Researcher: Which surface does this minibinder cover on its target, an Asp23/Gls24 family envelope stress response protein from Lachnospiraceae?

The target sequence is: MDTIKIANEVVAVIAALAAMEVDGVKSMAGNITNEMIQKLSKKSLSKGVRVDVNEGRVSVVLMLNIDYNASIPKVSENVQNRVKNAIESMTDLCVLEVVVKVAGVSVA

The starting binder is: SPEEEEARRRRIRRYLDRFIEIWEEDYEDYRREVEEARRGNPSFPQLLLIELIESRLRTLYDAMKFLAERLPDDEAREYKAILAEYREKLEAM

Structure prediction before any mutation:
């Protein structure tokens, strides 16, 4: 197994999809690098995900928009667990940390 | 345990299926934007959008390839065939 062959971007899309599986997560948030490209930013799974992979160890930072009816602490904990489990089960990586930042709450 | 391994394989297949759905949608968006750009005088934002969609298609391809390699050969075969088609499309871009 070549640890240097899994790109941070691959881990990032796995993490994003895992976060989106959690009830209460509305969308990924994050910097839109160019506002003129709004269409693509709405489809980006890696938007709002930062990943550091070093010698088989992973740290993940996620920025999320959460449903207005959802409990932020519960959703955050569920995201941390889902992302850790997804990465560790599907890769050979060890997840040291999943940081969840709530960027916004969707208003009905 | 055998239950954990089966659960892992099911998760991989679920992620592959979802990534395929996204890839197909993004590829249709790519084709549409490129065709519109060829018909006229494309704007700078449209050219940037095309580049971003292409980058995303390549990243999704890499993720799917990584996951397919972690399935047993009999389960991976269908996905590898799909990935071969995607690779040809990416090379033609």

Modeller: The binder's first two helices cover a largely helical surface, where hydrophobic target residues such as V10, V13, L17, L40 and M90 lie among the charged E9, E21, K43 and D92. All structures and binding changes here come from a model's predictions of the interface, not from measurement.

Researcher: What does Y15M do in the binder's first helix?

Modeller: Computed binding drops steeply. Tyrosine lies against target I14, L17, A18, E21 and M90, and hydrogen bonds to E21. With methionine the binder cannot be placed reliably, suggesting that a flexible chain is a poor substitute for the ring.

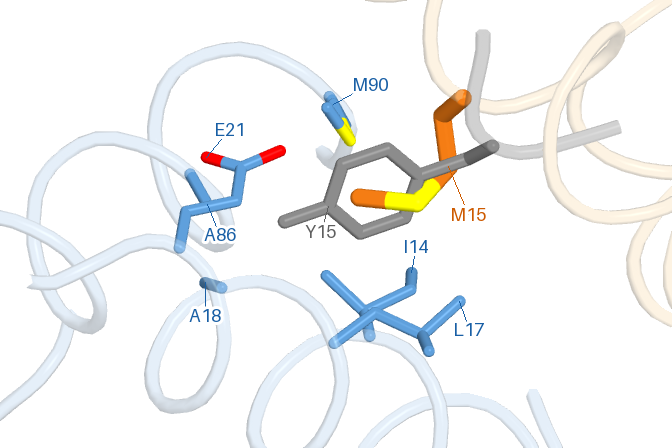
Y15M beside target I14, L17, A18, E21 and M90, with the old side chain gray, the new one orange and target residues blue. Dashes in these pictures mark polar contacts in a single prediction; the discussion ignores those that don't recur across predictions.

Researcher: And Y15F?

Modeller: The modelled interface improves, making this the running best. Phenylalanine touches the same five target residues without the hydrogen bond, so the ring appears to be what this mostly hydrophobic patch needs.

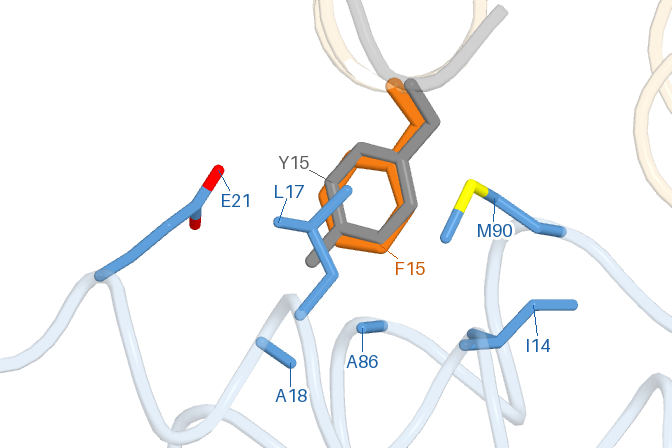
Y15F beside target I14, L17, A18, E21 and M90.

Researcher: What about adding R11A, F15I and L49M?

Modeller: The calculation strongly disfavors that design and finds no dependable binding arrangement. It removes the ring, along with binder R11's hydrogen bonds to target N85 and S89, and replaces a leucine touching target L40. Ring loss is a plausible cause, but it is not isolated.

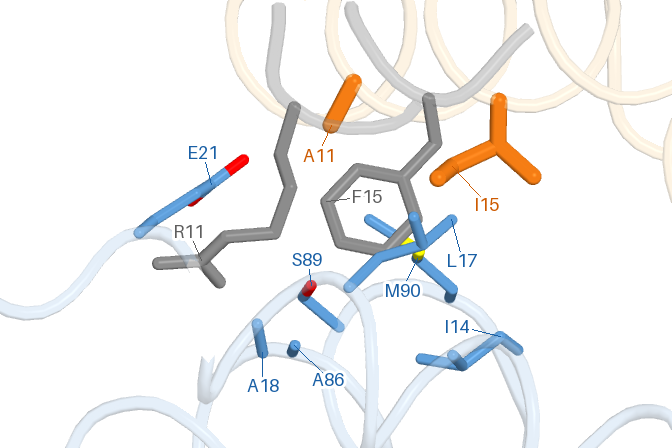
F15I and R11A near target I14, L17, S89 and M90.

Researcher: How do R11L, L49Y and T59M fare together?

Modeller: That design is expected to be a much weaker binder. L11 loses the arginine's hydrogen bonds and touches only target M90, while binder F15 loses target E21. In the second helix, Y49 adds target M36 and K39, and M59 adds target V13, so extra contacts are no guarantee of a better fit.

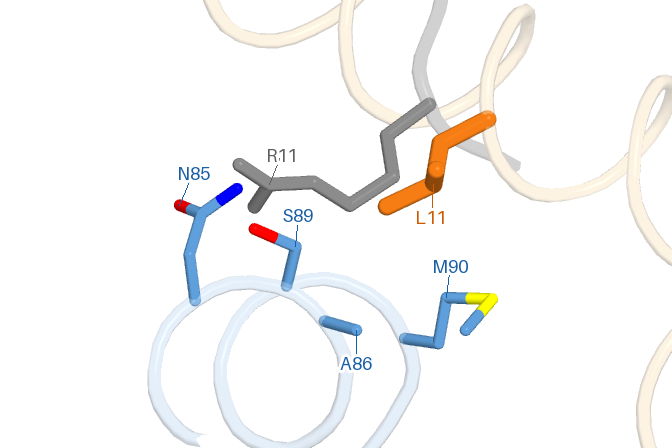
R11L near target N85, A86, S89 and M90.

Researcher: And R11L alone?

Modeller: Computed binding is about the same, and the running best keeps arginine. Leucine again touches only target M90, so the hydrogen bonds look dispensable. The previous drop probably involves L49Y, T59M or the combination.

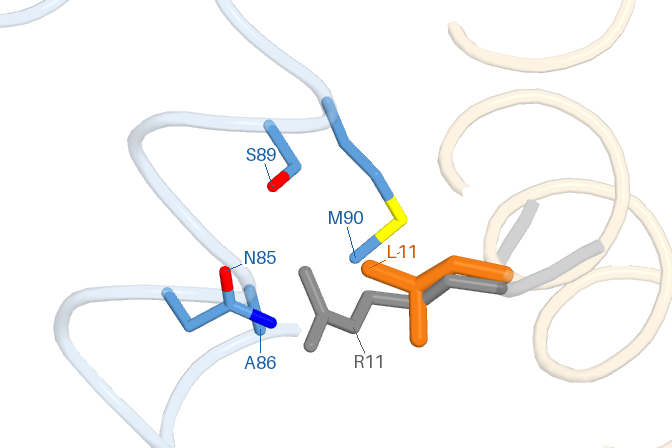
The single mutation R11L beside target N85, A86, S89 and M90.

Researcher: What do R56Q and L60K do in the second helix?

Modeller: The modelled interface deteriorates. Position 56 moves its hydrogen bond from the backbone of target K43 to that of L45, and K60 rests against target L45, which leucine only grazes. A charge beside that hydrophobic residue may be costly, though the two effects are not separated.

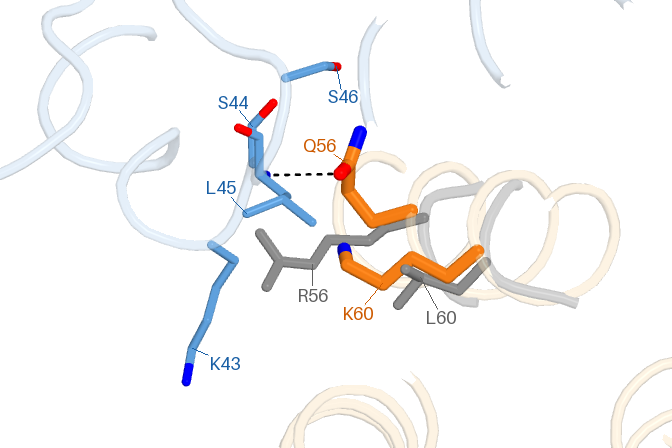
R56Q and L60K beside target K43, S44, L45 and S46.

Researcher: How about L49A with A63D?

Modeller: Computed binding goes down sharply. A49 still touches target L40 and D63 still touches target V10, but the aspartate sits near target E9. Charge repulsion and the smaller hydrophobic side chain at 49 could both contribute.

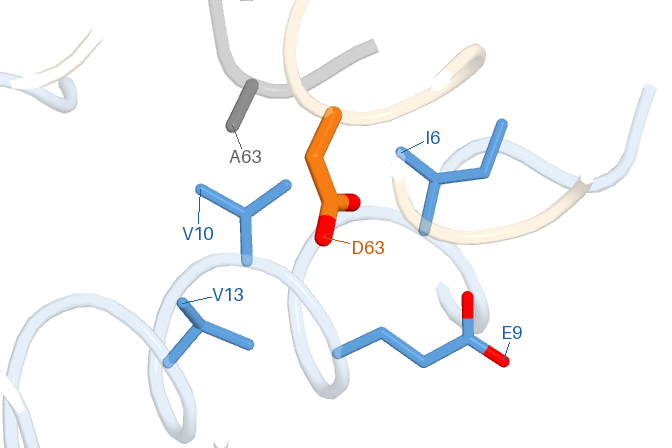
A63D among target I6, E9, V10 and V13.

Researcher: What happens with L67K?

Modeller: It is heavily disfavored by the calculation. Leucine sits against target M90, which lysine hardly reaches. The binder shifts, and its R11 trades target N85 and A86 for T91 and D92. The leucine's hydrophobic contact seems to help hold the binder in place.

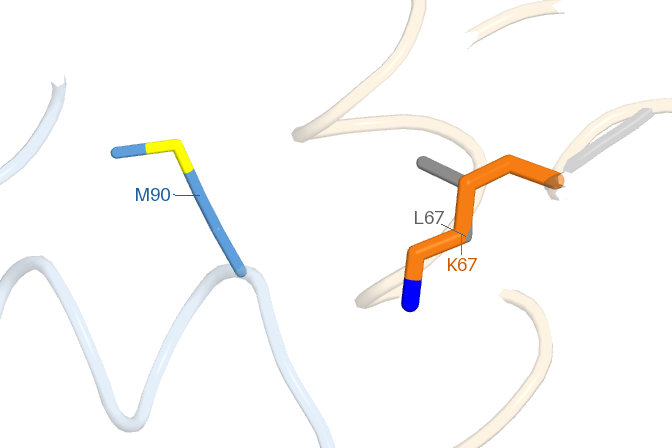
L67K beside target M90, with the old binder laid onto the new pose.

Researcher: And F19W, I22L and F66M?

Modeller: The modelled interface deteriorates badly, leaving no trustworthy placement. In the running best, F19 meets target V13, L17 and L45, I22 meets target L45, and F66 meets target I6 and T91. The replacements are all hydrophobic, so shape probably matters, but no single mutation can be blamed.

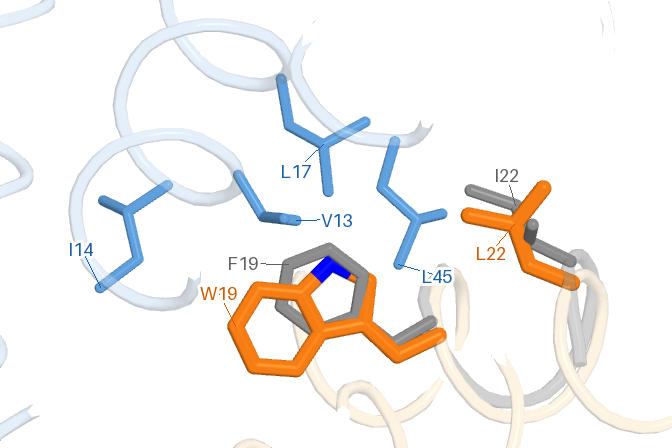
F19W and I22L near target V13, I14, L17 and L45.

Researcher: What about T59V, F66Y and K89F?

Modeller: Computed binding goes up, and all three join the running best. V59 keeps target E9 and adds V13, plausibly because a methyl replaces threonine's hydroxyl. Y66 keeps target T91 but loses I6 here. Binder position 89, in the third helix, makes no lasting contact before or after. The gain belongs to the set.

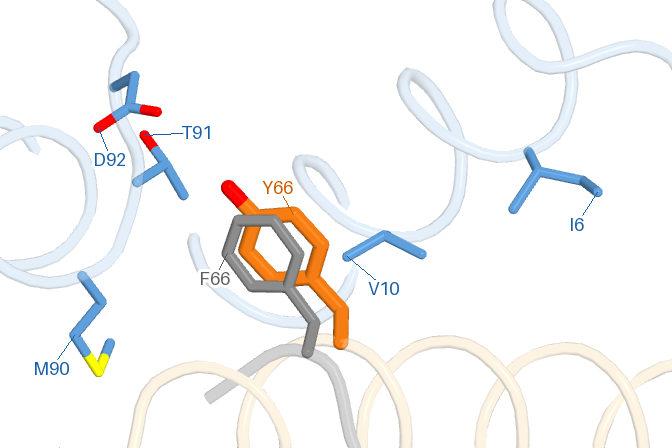
F66Y among target I6, V10, M90, T91 and D92.

Researcher: How does that design respond to P45E and R56Q?

Modeller: It is expected to be a stronger binder, and both mutations carry forward. E45 touches target M36, as proline does. Arginine's hydrogen bond to the target backbone at L40 gives way to glutamine's at K43 and L45, which suits an amide that both donates and accepts. Since R56Q also appears in the disfavored design with L60K, the surrounding mutations seem to matter.

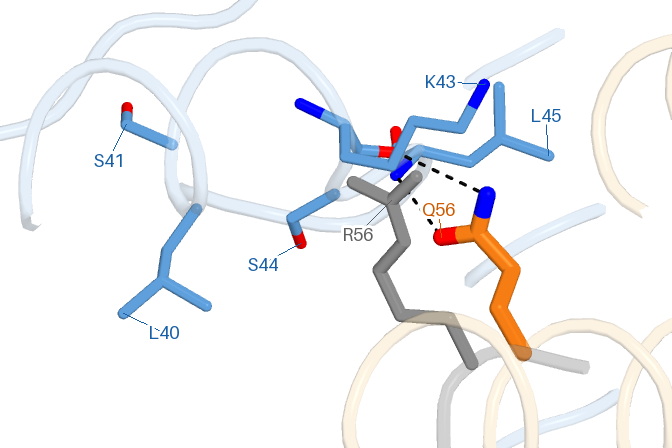
R56Q beside target L40, K43, S44 and L45.

Researcher: What does D29P do?

Modeller: Computed binding falls a long way. The aspartate forms a salt bridge with target K43, whereas proline makes no stable contact. Proline may also distort the first helix, so the charge need not be the whole explanation.

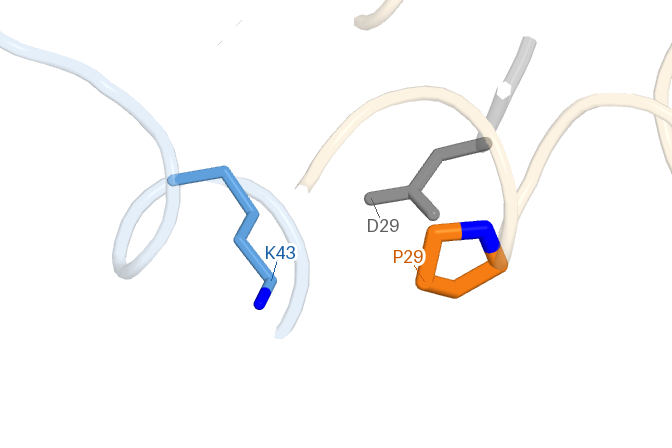
D29P near target K43.

Researcher: And V59R?

Modeller: The calculation disfavors it. Arginine still touches target E9, without a salt bridge, and loses target V13. A compact nonpolar side chain appears to fit better despite the nearby acid.

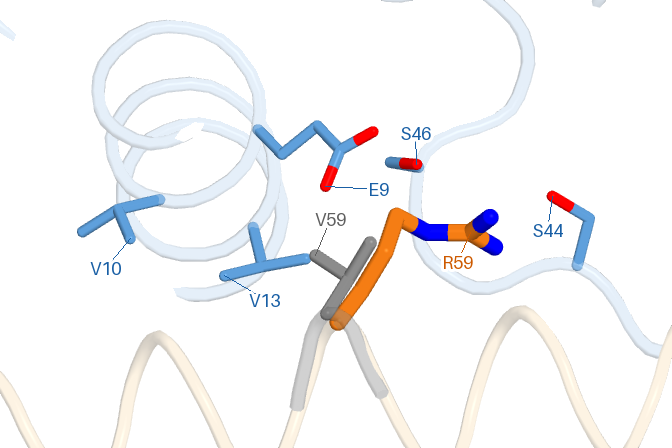
V59R near target E9, V10 and V13.

Researcher: What comes of R8T, Q56W and A63L?

Modeller: A far weaker binder is expected, with no reliable docking. The mutations replace R8 against target S89, the glutamine that bonds to the target backbone, and A63 against target V10. Crowding by either larger residue is possible, but unproven.

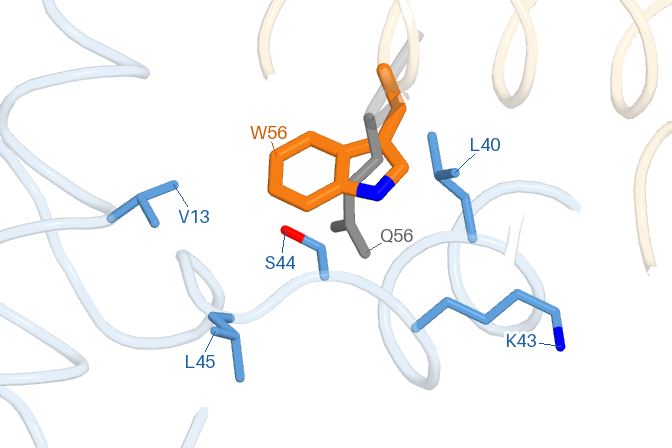
Q56W among target V13, L40, K43, S44 and L45.

Researcher: How about R11F, R14K and E69F?

Modeller: The modelled interface deteriorates greatly. F11 touches target N85, S89 and M90 without the arginine's hydrogen bonds, K14 preserves the salt bridge to target E21, and position 69 still has no regular partner. Binder F15 loses target E21, but these changes do not clearly explain so large a drop.

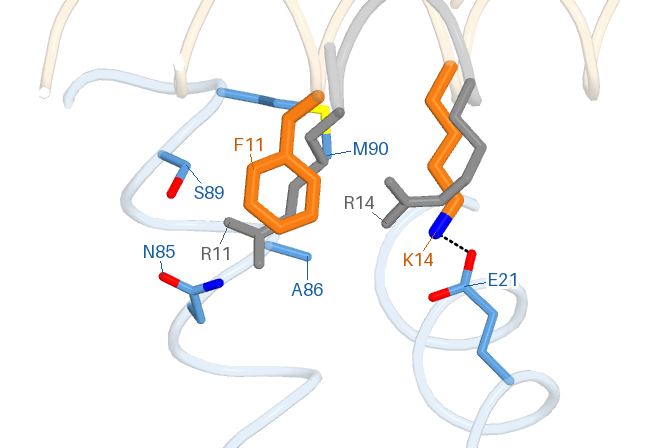
R11F and R14K near target E21, N85, S89 and M90.

Researcher: And A63V?

Modeller: Computed binding goes down steeply. Valine keeps target V10 and adds V13, but binder I12, F19 and D29 lose packing against target M90, I14 and K43, respectively. The extra bulk may wedge the surfaces apart.

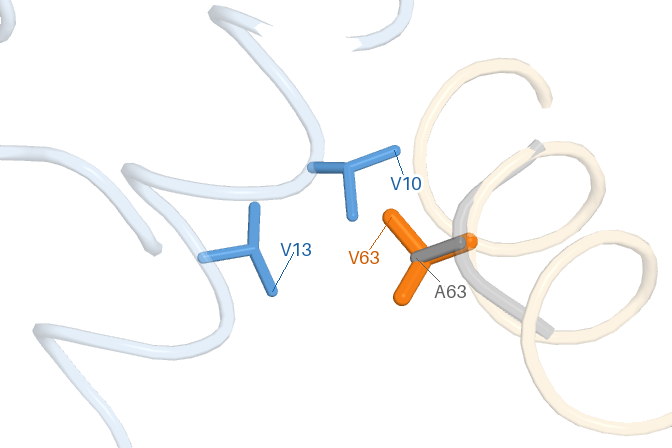
A63V beside target V10 and V13.

Researcher: Which design is best overall?

Modeller: The one carrying Y15F, P45E, R56Q, T59V, F66Y and K89F. Its computed binding is far above the starting design's, and its interface is confidently predicted.

Its sequence is: SPEEEEARRRRIRRFLDRFIEIWEEDYEDYRREVEEARRGNPSFEQLLLIELIESQLRVLYDAMKYLAERLPDDEAREYKAILAEYREFLEAM

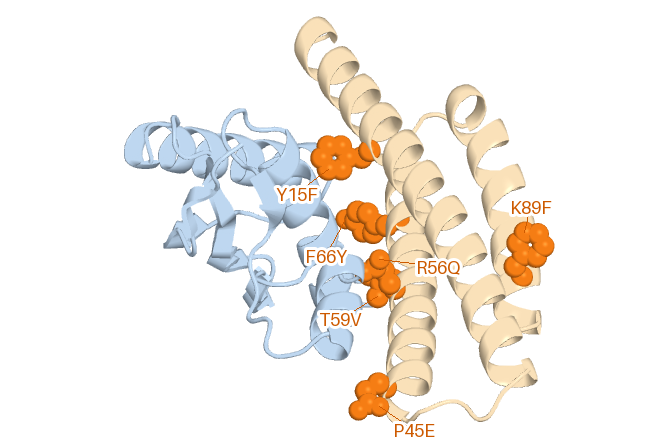
The final complex, with the target pale blue, the binder pale orange and side chains that differ from the start as orange spheres.

Researcher: What does this target want from a binder?

Modeller: The predictions favor a closely fitted hydrophobic center: an aromatic ring at binder position 15, preferably phenylalanine, against target I14, L17 and A18; leucine at 67 against target M90; and a small alanine at 63 against target V10. The best design also places F19 and V59 on target V13, and Y66 on target I6 and T91.

Around that center, the predictions favor aspartate at 29 to pair with target K43. Glutamine at 56 bonds to the target backbone and is favored in company with binder E45. Binder R14 and R70 pair with target E21 and D92, while R11's hydrogen bonds appear optional.

The calculations argue against losing the ring at 15, proline at 29, arginine at 59, lysine at 67, and added bulk or negative charge at 63.